Design review: a nanobody against a Ralstonia DUF2807 domain-containing protein

Target sequence: MNSSKTLVQNNQRIVIESPGGMGIVGNGRSATAVRVIEGTFRSLVIEGAFDVCVVPGGPAETVISGDENLLQLMVLRVADGVLTVALEQNVAYSNANLLQLQLRAPEIVSVRLGGRGSVTLRDVLQDGIAIEISGSGSVTAAGQVSAALLRLTGVGRIDTSALQAEYVAIAVNGEGDVEAFASERAVVHVTGAGHVRLLGEPADRDVRCGPAGTVTLVAR

Starting nanobody sequence: EVQLVESGGGLVQPGGSLRLSCAASGFTFIVSRMSWVRQAPGKGLEWIGRIGVRGSTNYNPSLKSLVTISRDNSKNTLYLQMNSLRAEDTATYYCAREFRRFLDDGSEWYYTPDYWGQGTTVTVSS

Modelled complex:
Amino acid sequence: MNSSKTLVQNNQRIVIESPGGMGIVGNGRSATAVRVIEGTFRSLVIEGAFDVCVVPGGPAETVISGDENLLQLMVLRVADGVLTVALEQNVAYSNANLLQLQLRAPEIVSVRLGGRGSVTLRDVLQDGIAIEISGSGSVTAAGQVSAALLRLTGVGRIDTSALQAEYVAIAVNGEGDVEAFASERAVVHVTGAGHVRLLGEPADRDVRCGPAGTVTLVAR
Amino acid sequence: EVQLVESGGGLVQPGGSLRLSCAASGFTFIVSRMSWVRQAPGKGLEWIGRIGVRGSTNYNPSLKSLVTISRDNSKNTLYLQMNSLRAEDTATYYCAREFRRFLDDGSEWYYTPDYWGQGTTVTVSS
């Protein structure tokens, strides 16, 4: 219902007292900005509560959206081949509009979600990918790879059921759910309280699951 | 089962050009990183170059000006174009598939060739 708003106001920062000290209140003005990413990277680290969508393509750039005054606090930094997406440290905030990022990049081979948000990777076509959740939230990927490595050390959900992979390695040391597809080979180790659903009926399987977890081999 | 079949070798005069092909089957070629290597008589293996899934290439610096690697994903075929051939380029040429492997703890992987073709022989002679 409520699809339109947008009223541009001066860059206004309103400070209200919040837990953890001085806070910044999103100004409620929805804005969109394009940021060209300088530097070469193939790894993505998300630290914060962002809704991230990754599509293949180049040159690398991102479209960010959310409360206008909060977009100025977003940090997109490349170091050592890693793009880190975060908000400035030591700043508490509240927002009226979801912080969203659409990233176009030639190839992202590694994603680590250390915050509470989500990452969706679309149209993946590459030899391999590594996905880790060390914070909370979800990562979803779709497309085709030869190998995928999936690690859940925090709490959340990894869904690569639409990622056609020949080989999958899954490690669940934290909690939550992993759903993945493998056509040829899978290694699944669950030491935490996780639930793994493995699709594709790979003939070469090595499944080890502790007492607090479950692994379901989905027939097809 | 994985099969890599090289072709296009033969006798060529110095200064000539040759295009080698590698037909791939038994695996998903379009998501595989591929490479060319060669072995001259009595010598060890020499890496020529690599091509990634999206066509990016990386070459042996000593051969960079002489070779071009390409792929046709619709035909599952890898190519090696060689120009300005010299007698020292006489060798058996192999294509290889590179595969990611995980370390023992399952936390990292690295590339290693896991399948090789039978090779095609190129002789550069007057």
């Amino acid at each position: 219902m409520n699809s339109s708003k947008t009223l541009v106001q001066n860059n206004q920062r309103i400070v209200i007292e919040s837990p953890g000290g001085m806070g910044i209140v999103g100004n409620g003005r929805s804005a969109t900005a394009v940021r060209v990413i300088e530097g070469t990277f193939r790894s993505l680290v998300i630290e914060g509560a962002f809704d991230v969508c990754v599509v293949p393509g180049g040159p690398a750039e991102t479209v960010i959206s959310g409360d206008e005054n909060l977009l100025q606090l977003m940090v997109l930094r490349v170091a050592d081949g890693v793009l880190t997406v975060a908000l400035e440290q030591n700043v508490a905030y509240s927002n009226a509009n979801l912080l969203q990022l659409q990233l176009r990049a030639p190839e992202i081979v590694s994603v680590r979600l250390g915050g509470r948000g989500s990452v969706t990777l679309r149209d993946v076509l590459q030899d391999g990918i590594a996905i880790e959740i060390s914070g909370s939230g979800s990562v979803t990927a779709a497309g085709q790879v030869s190998a995928a490595l999936l690690r859940l050390t925090g709490v959340g959900r990894i869904d690569t059921s639409a990622l056609q992979a020949e080989y999958v390695a899954i490690a669940v040391n934290g909690e939550g759910d992993v759903e993945a597809f493998a056509s040829e080979r899978a290694v699944v180790h669950v030491t935490g309280a996780g639930h793994v659903r493995l699709l594709g009926e790979p003939a070469d399987r090595d499944v080890r699951c502790g007492p607090a977890g479950t692994v379901t081999l989905v027939a097809r | 089962e994985v099969q890599l079949v090289e072709s296009g070798g033969g006798l060529v005069q110095p200064g000539g050009s040759l295009r080698l092909s590698c037909a791939a089957s038994g695996f998903t070629f379009i998501v595989s990183r591929m490479s060319w290597v060669r072995q001259a008589p009595g010598k060890g293996l020499e890496w020529i170059g690599r091509i990634g899934v999206r066509g990016s290439t990386n070459y042996n610096p000593s051969l960079k000006s002489l070779v071009t690697i390409s792929r046709d994903n619709s035909k599952n075929t890898l190519y090696l174009q060689m120009n300005s051939l010299r007698a020292e380029d006489t060798a058996t040429y192999y294509c290889a598939r590179e595969f990611r492997r995980f370390l023992d703890d399952g936390s990292e992987w690295y590339y290693t060739p896991d399948y090789w073709g039978q090779g095609t022989t190129v002789t550069v002679s007057s």

The site considered here lay mostly on target beta strands between Leu125 and His189, with neighboring loops. It mixed small and hydrophobic side chains with charged ones. Numbering is sequential along each chain and follows no antibody scheme, and all mutations were in the nanobody. Every structure, and every gain, loss or neutral effect, was a computational estimate rather than a measurement. The starting nanobody, which served as the first lead, could not be placed reliably on the target.

1. When it came to phenylalanine 27 to proline in CDR1, together with arginine 54 to serine in CDR2, predicted binding got worse. Neither this design nor the start had a dependable pose, so contacts could not explain the drop, and neither mutation could be blamed alone.

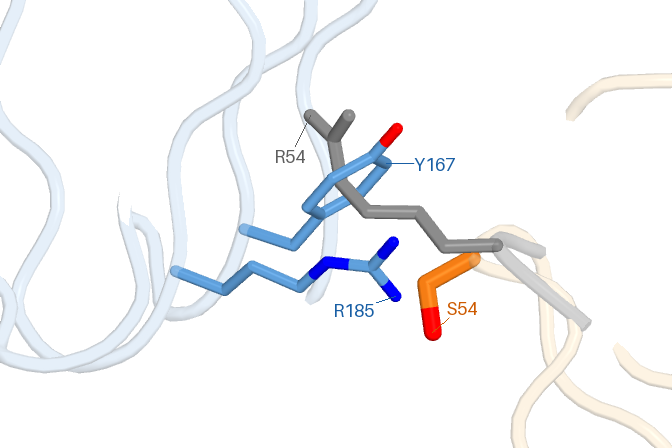
Arginine 54 to serine near target Tyr167 and Arg185, with the earlier binder overlaid on the new pose (old side chain gray, new orange, target residues blue). The close-ups each come from a single predicted structure, whose polar contacts are dashed; a bond that most other predictions lack is treated as absent in the text.

2. For the valine 31 to histidine variant, the modeled interface bound worse than the current lead's. A larger, polar ring replaced a small hydrophobic side chain in CDR1, but the binding geometry remained too uncertain to show why that mattered.

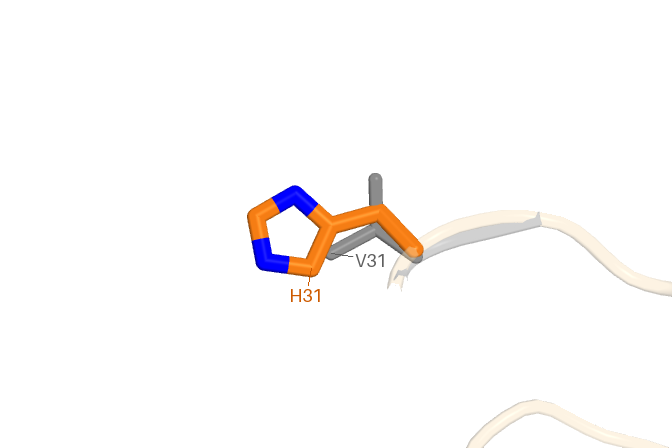
Valine 31 to histidine, with the earlier binder overlaid on the new pose and no target residue near enough to draw.

3. With valine 31 to methionine, binding was expected to be weaker than the current lead's. Methionine kept the position hydrophobic while adding length and flexibility. Greasiness alone therefore seemed insufficient, although there were no trustworthy contacts to check that against.

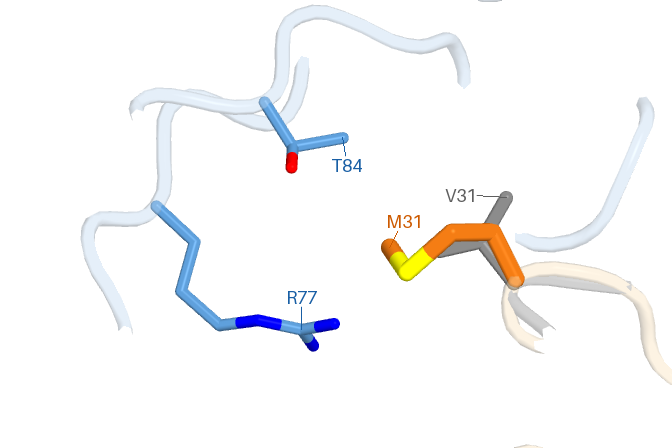
Valine 31 to methionine near target Arg77 and Thr84, with the earlier binder overlaid on the new pose.

4. The computed binding call for serine 107 to alanine was no change. Removing this CDR3 hydroxyl left the nanobody's placement unresolved, and serine was kept.

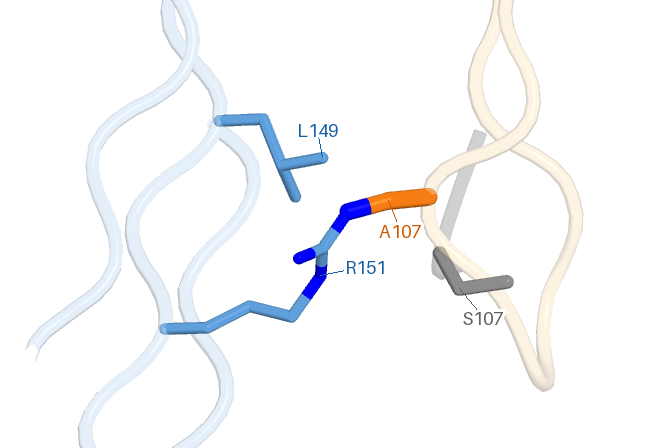
Serine 107 to alanine beside target Leu149 and Arg151.

5. Modeling suggested that, upon mutation of arginine 54 to tyrosine, the binder lost affinity. An aromatic ring replaced a flexible, positive side chain, but without a settled pose the loss could not be traced to any contact.

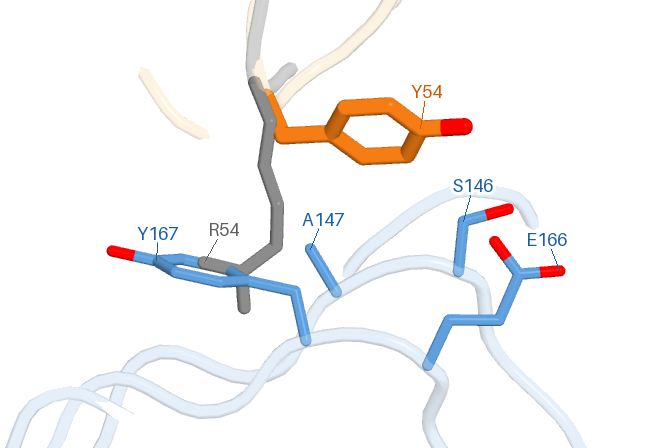
Arginine 54 to tyrosine near target Ser146, Ala147, Glu166 and Tyr167, with the earlier binder overlaid on the new pose.

6. The design combining arginine 33 to tyrosine with tyrosine 111 to tryptophan showed poorer predicted binding. It removed a charge from CDR1 and enlarged a ring in CDR3. The two effects could not be separated, and docking stayed uncertain.

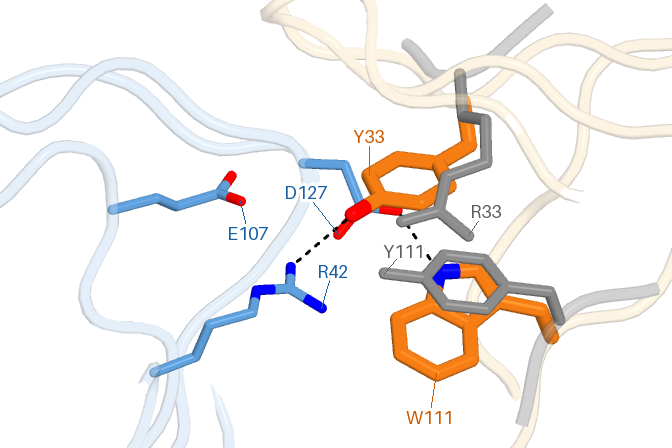
Arginine 33 to tyrosine and tyrosine 111 to tryptophan, with target Arg42, Glu107 and Asp127.

7. As for arginine 54 to lysine, predicted binding stayed about where it was. The exchange preserved the positive charge and brought no clearer pose, so it was not carried forward.

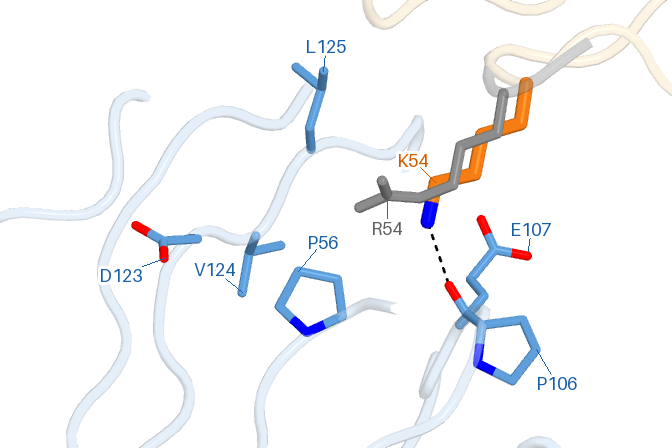
Arginine 54 to lysine among target Pro56, Pro106, Glu107 and Leu125.

8. For valine 53 to arginine, the interface was predicted to bind worse. A long, charged side chain may have fitted this CDR2 position less well than compact valine, but no reliable structure supported an explanation. The start remained the current lead.

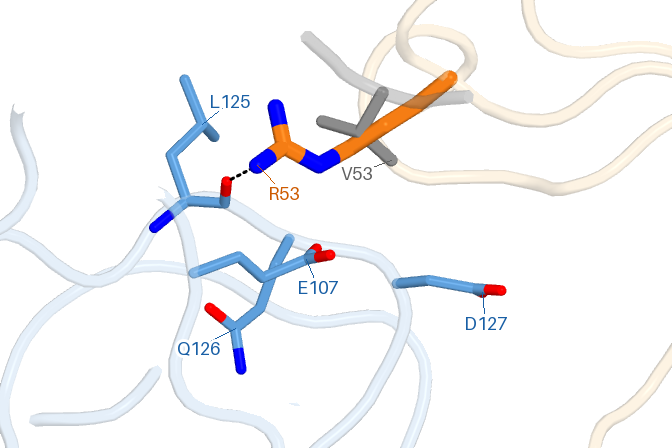
Valine 53 to arginine beside target Glu107, Leu125, Gln126 and Asp127.

9. With glycine 106 to leucine, binding was expected to be stronger, and this design became the current lead. The nanobody now took a defined pose, with Leu106 of CDR3 resting against target Ala171, Val187 and His189. Glycine had no side chain to offer this largely nonpolar patch. Leucine plausibly anchored the loop by covering it, and may also have reduced the loop's flexibility.

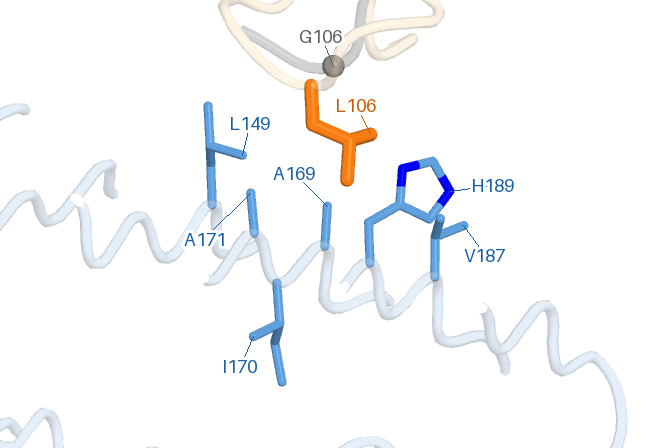
Glycine 106 to leucine with target Leu149, Ala169, Ile170, Ala171, Val187 and His189.

10. The computed call for aspartate 104 to serine plus tryptophan 109 to leucine was a loss. In the current lead, Asp104 only grazed target His189, whereas Trp109 spread over target Gly128, Ile129, Ala147, Ala148 and Leu149. Neither replacement held a lasting contact, and binder Arg100 also stopped packing against target Asp127. Losing the broad indole ring was the likelier cause, though neither mutation was tested alone.

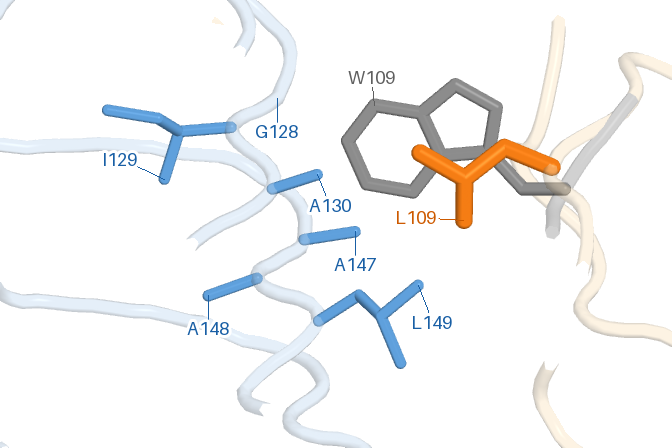
Tryptophan 109 to leucine with target Gly128, Ile129, Ala130, Ala147, Ala148 and Leu149.

11. Modeling suggested that, with arginine 54 to serine alone, the binder retained its affinity. Arg54 had only brushed target Pro56, Pro106 and Leu125, and serine made no persistent contact. There was apparently little to lose here, and the current lead kept arginine.

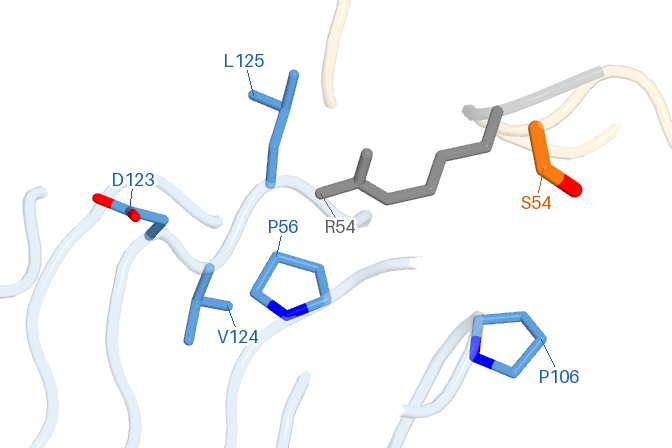
Arginine 54 to serine near target Pro56, Pro106, Asp123, Val124 and Leu125.

12. The design pairing valine 31 to methionine with arginine 101 to lysine showed far poorer predicted binding, and its pose became unreliable. Binder Val31 had nestled against target Gln126, Gln144, Val145 and Ser146, while binder Arg101 sat near the similarly charged target Arg185. Methionine may have been too long for valine's niche, consistent with design 3, but a contribution from lysine could not be excluded.

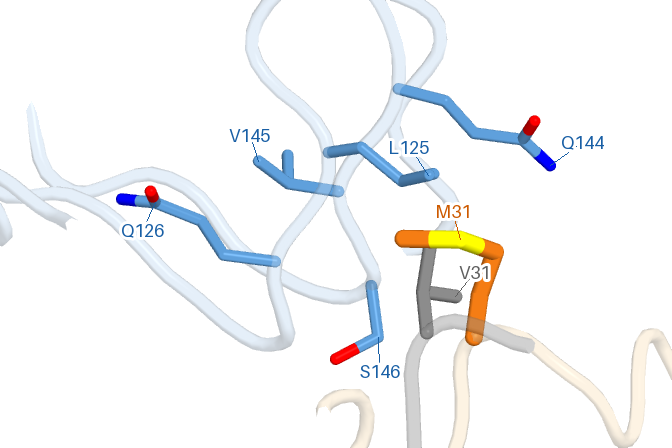
Valine 31 to methionine among target Leu125, Gln126, Gln144, Val145 and Ser146.

13. When it came to isoleucine 30 to arginine with arginine 100 to proline, predicted binding got better, and both entered the current lead. Ile30 had skimmed target Leu125 and Gln144, whereas Arg30 packed against Leu125. Pro100 kept arginine's contact with target Ala147 but gave up its packing, salt bridge and hydrogen bond with target Asp127. Binder Arg33 now lay against Asp127, though also near the positive target Arg42. Binder Val31 gained a backbone hydrogen bond to target Ser146 and lost contact with Gln126. Proline may have stiffened CDR3 while CDR1 settled more closely, but the credit belonged to the pair.

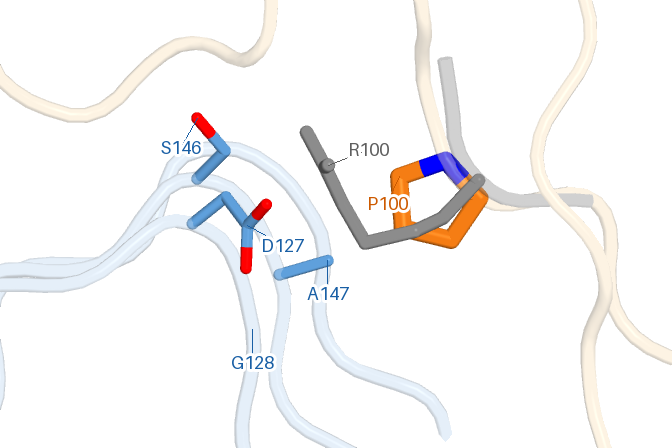
Arginine 100 to proline beside target Asp127, Gly128, Ser146 and Ala147.

14. For arginine 54 to tyrosine on this background, the modeled interface bound better, and the mutation was kept. Arg54 had by now been touching target Gly57 and hydrogen bonding to the backbone of target Pro106 and Leu125. Tyrosine preserved the Leu125 bond and leaned on target Glu107. Binder Phe99 gained contact with target Glu166, and binder Arg33 was no longer close to target Arg42. These changes apparently outweighed losing binder Thr28's backbone hydrogen bond to Glu166 and binder Val53's packing against Leu125. The same mutation had hurt in design 5, suggesting that its value depended on the mutations acquired since.

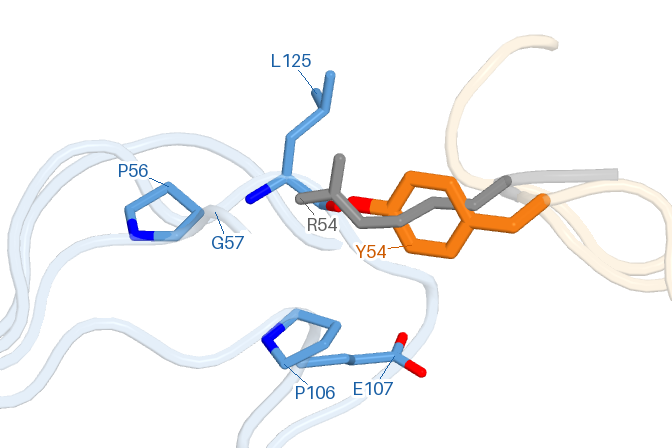
Arginine 54 to tyrosine with target Pro56, Gly57, Pro106, Glu107 and Leu125.

15. With serine 56 to aspartate, binding was expected to be stronger than the current lead's, and this design replaced it. Neither side chain held a steady contact with the target, and binder Arg30 lost a hydrogen bond to target Gln144. The contacts did not explain the gain.

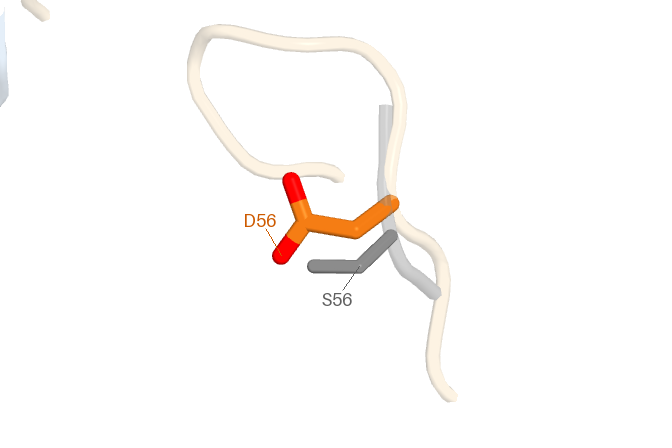
Serine 56 to aspartate, with no target residue near enough to draw.

16. The computed call for leucine 106 to glutamate was a large loss. Leu106 had covered target Ala171, Val187 and His189 and made a backbone hydrogen bond to target Arg151. With glutamate, as earlier with glycine, no dependable pose emerged. Burying a carboxylate on that patch was probably too costly, even with Arg151 nearby.

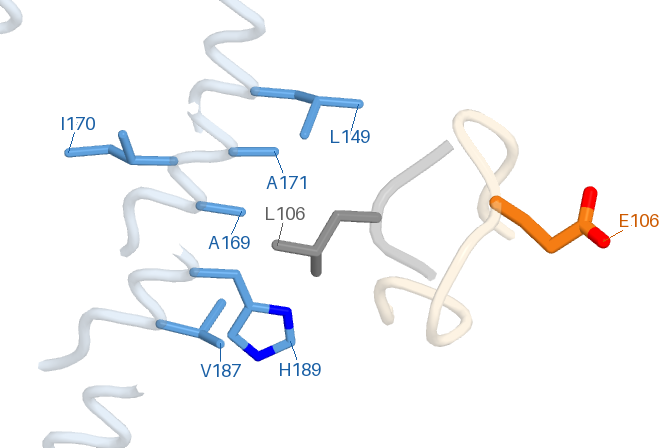
Leucine 106 to glutamate, overlaid on the earlier design's pose, with target Leu149, Ala169, Ala171, Val187 and His189.

17. Modeling suggested that, upon mutation of aspartate 104 to glutamate, the binder lost a great deal of affinity. The charge was unchanged, and a glancing contact with target His189 gave way to an equally faint one with target Arg151. So small a shift did not account for the result, although the shorter aspartate might have helped shape CDR3.

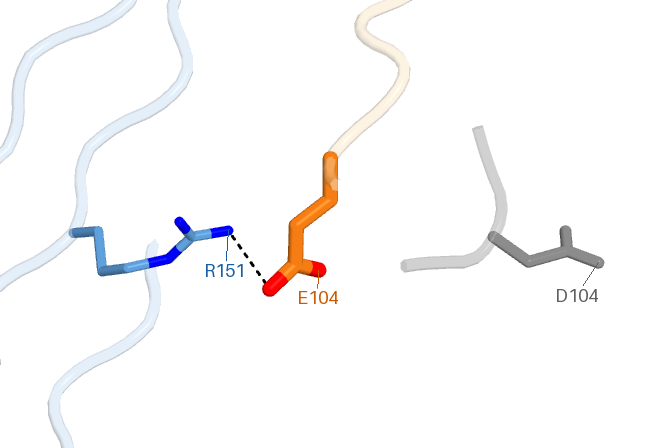
Aspartate 104 to glutamate near target Arg151, with the earlier binder overlaid on the new pose.

Design 15 was the best overall, with a confidently modeled interface and far better predicted binding than the start. It carried isoleucine 30 to arginine, arginine 54 to tyrosine, serine 56 to aspartate, arginine 100 to proline and glycine 106 to leucine.

Final sequence: EVQLVESGGGLVQPGGSLRLSCAASGFTFRVSRMSWVRQAPGKGLEWIGRIGVYGDTNYNPSLKSLVTISRDNSKNTLYLQMNSLRAEDTATYYCAREFPRFLDDLSEWYYTPDYWGQGTTVTVSS

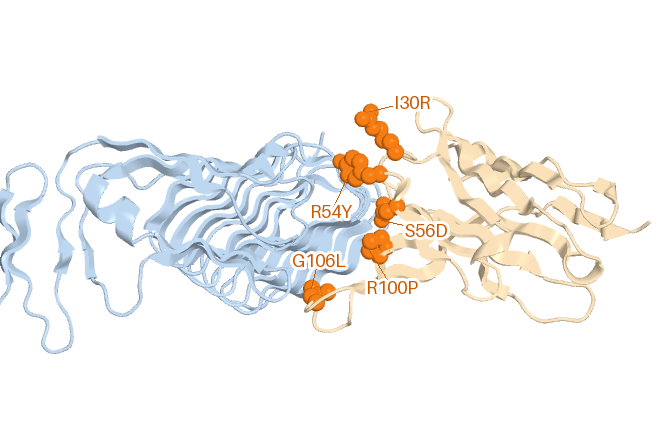
The whole final complex, with the target pale blue, the binder pale orange and side chains that differ from the start as orange spheres.

The predictions favored a hydrophobic CDR3 laid across the target's strands. The clearest case was leucine at binder position 106, over target Ala171, Val187 and His189. Large aromatics extended that cover: binder Trp109 lay on target Gly128 through Ala130 and Leu149, Phe102 on target Ala148, Leu149, Tyr167 and Ala169, and Phe99 on target Ser146, Glu166, Tyr167 and Arg185. Binder Pro100 met target Ala147. Around target Leu125, the preferred nanobody had a compact Val31, a long Arg30 and a hydrogen-bonding Tyr54, while Asp56 helped for reasons unseen.

Polar contacts completed the modeled interface. Target Asp127 formed a salt bridge with binder Arg33 and a hydrogen bond with binder Tyr111, target Glu166 paired with binder Arg97, and target Gln144 hydrogen bonded to binder Thr28. Like the two phenylalanines, these binder residues were never tested individually.

The predictions argued against glutamate or glycine at binder position 106, glutamate at 104 and bulkier residues at 31. Less directly, they also disfavored arginine at 53 and a smaller side chain at 109. Results obtained before the pose settled deserved caution, as tyrosine at 54 showed.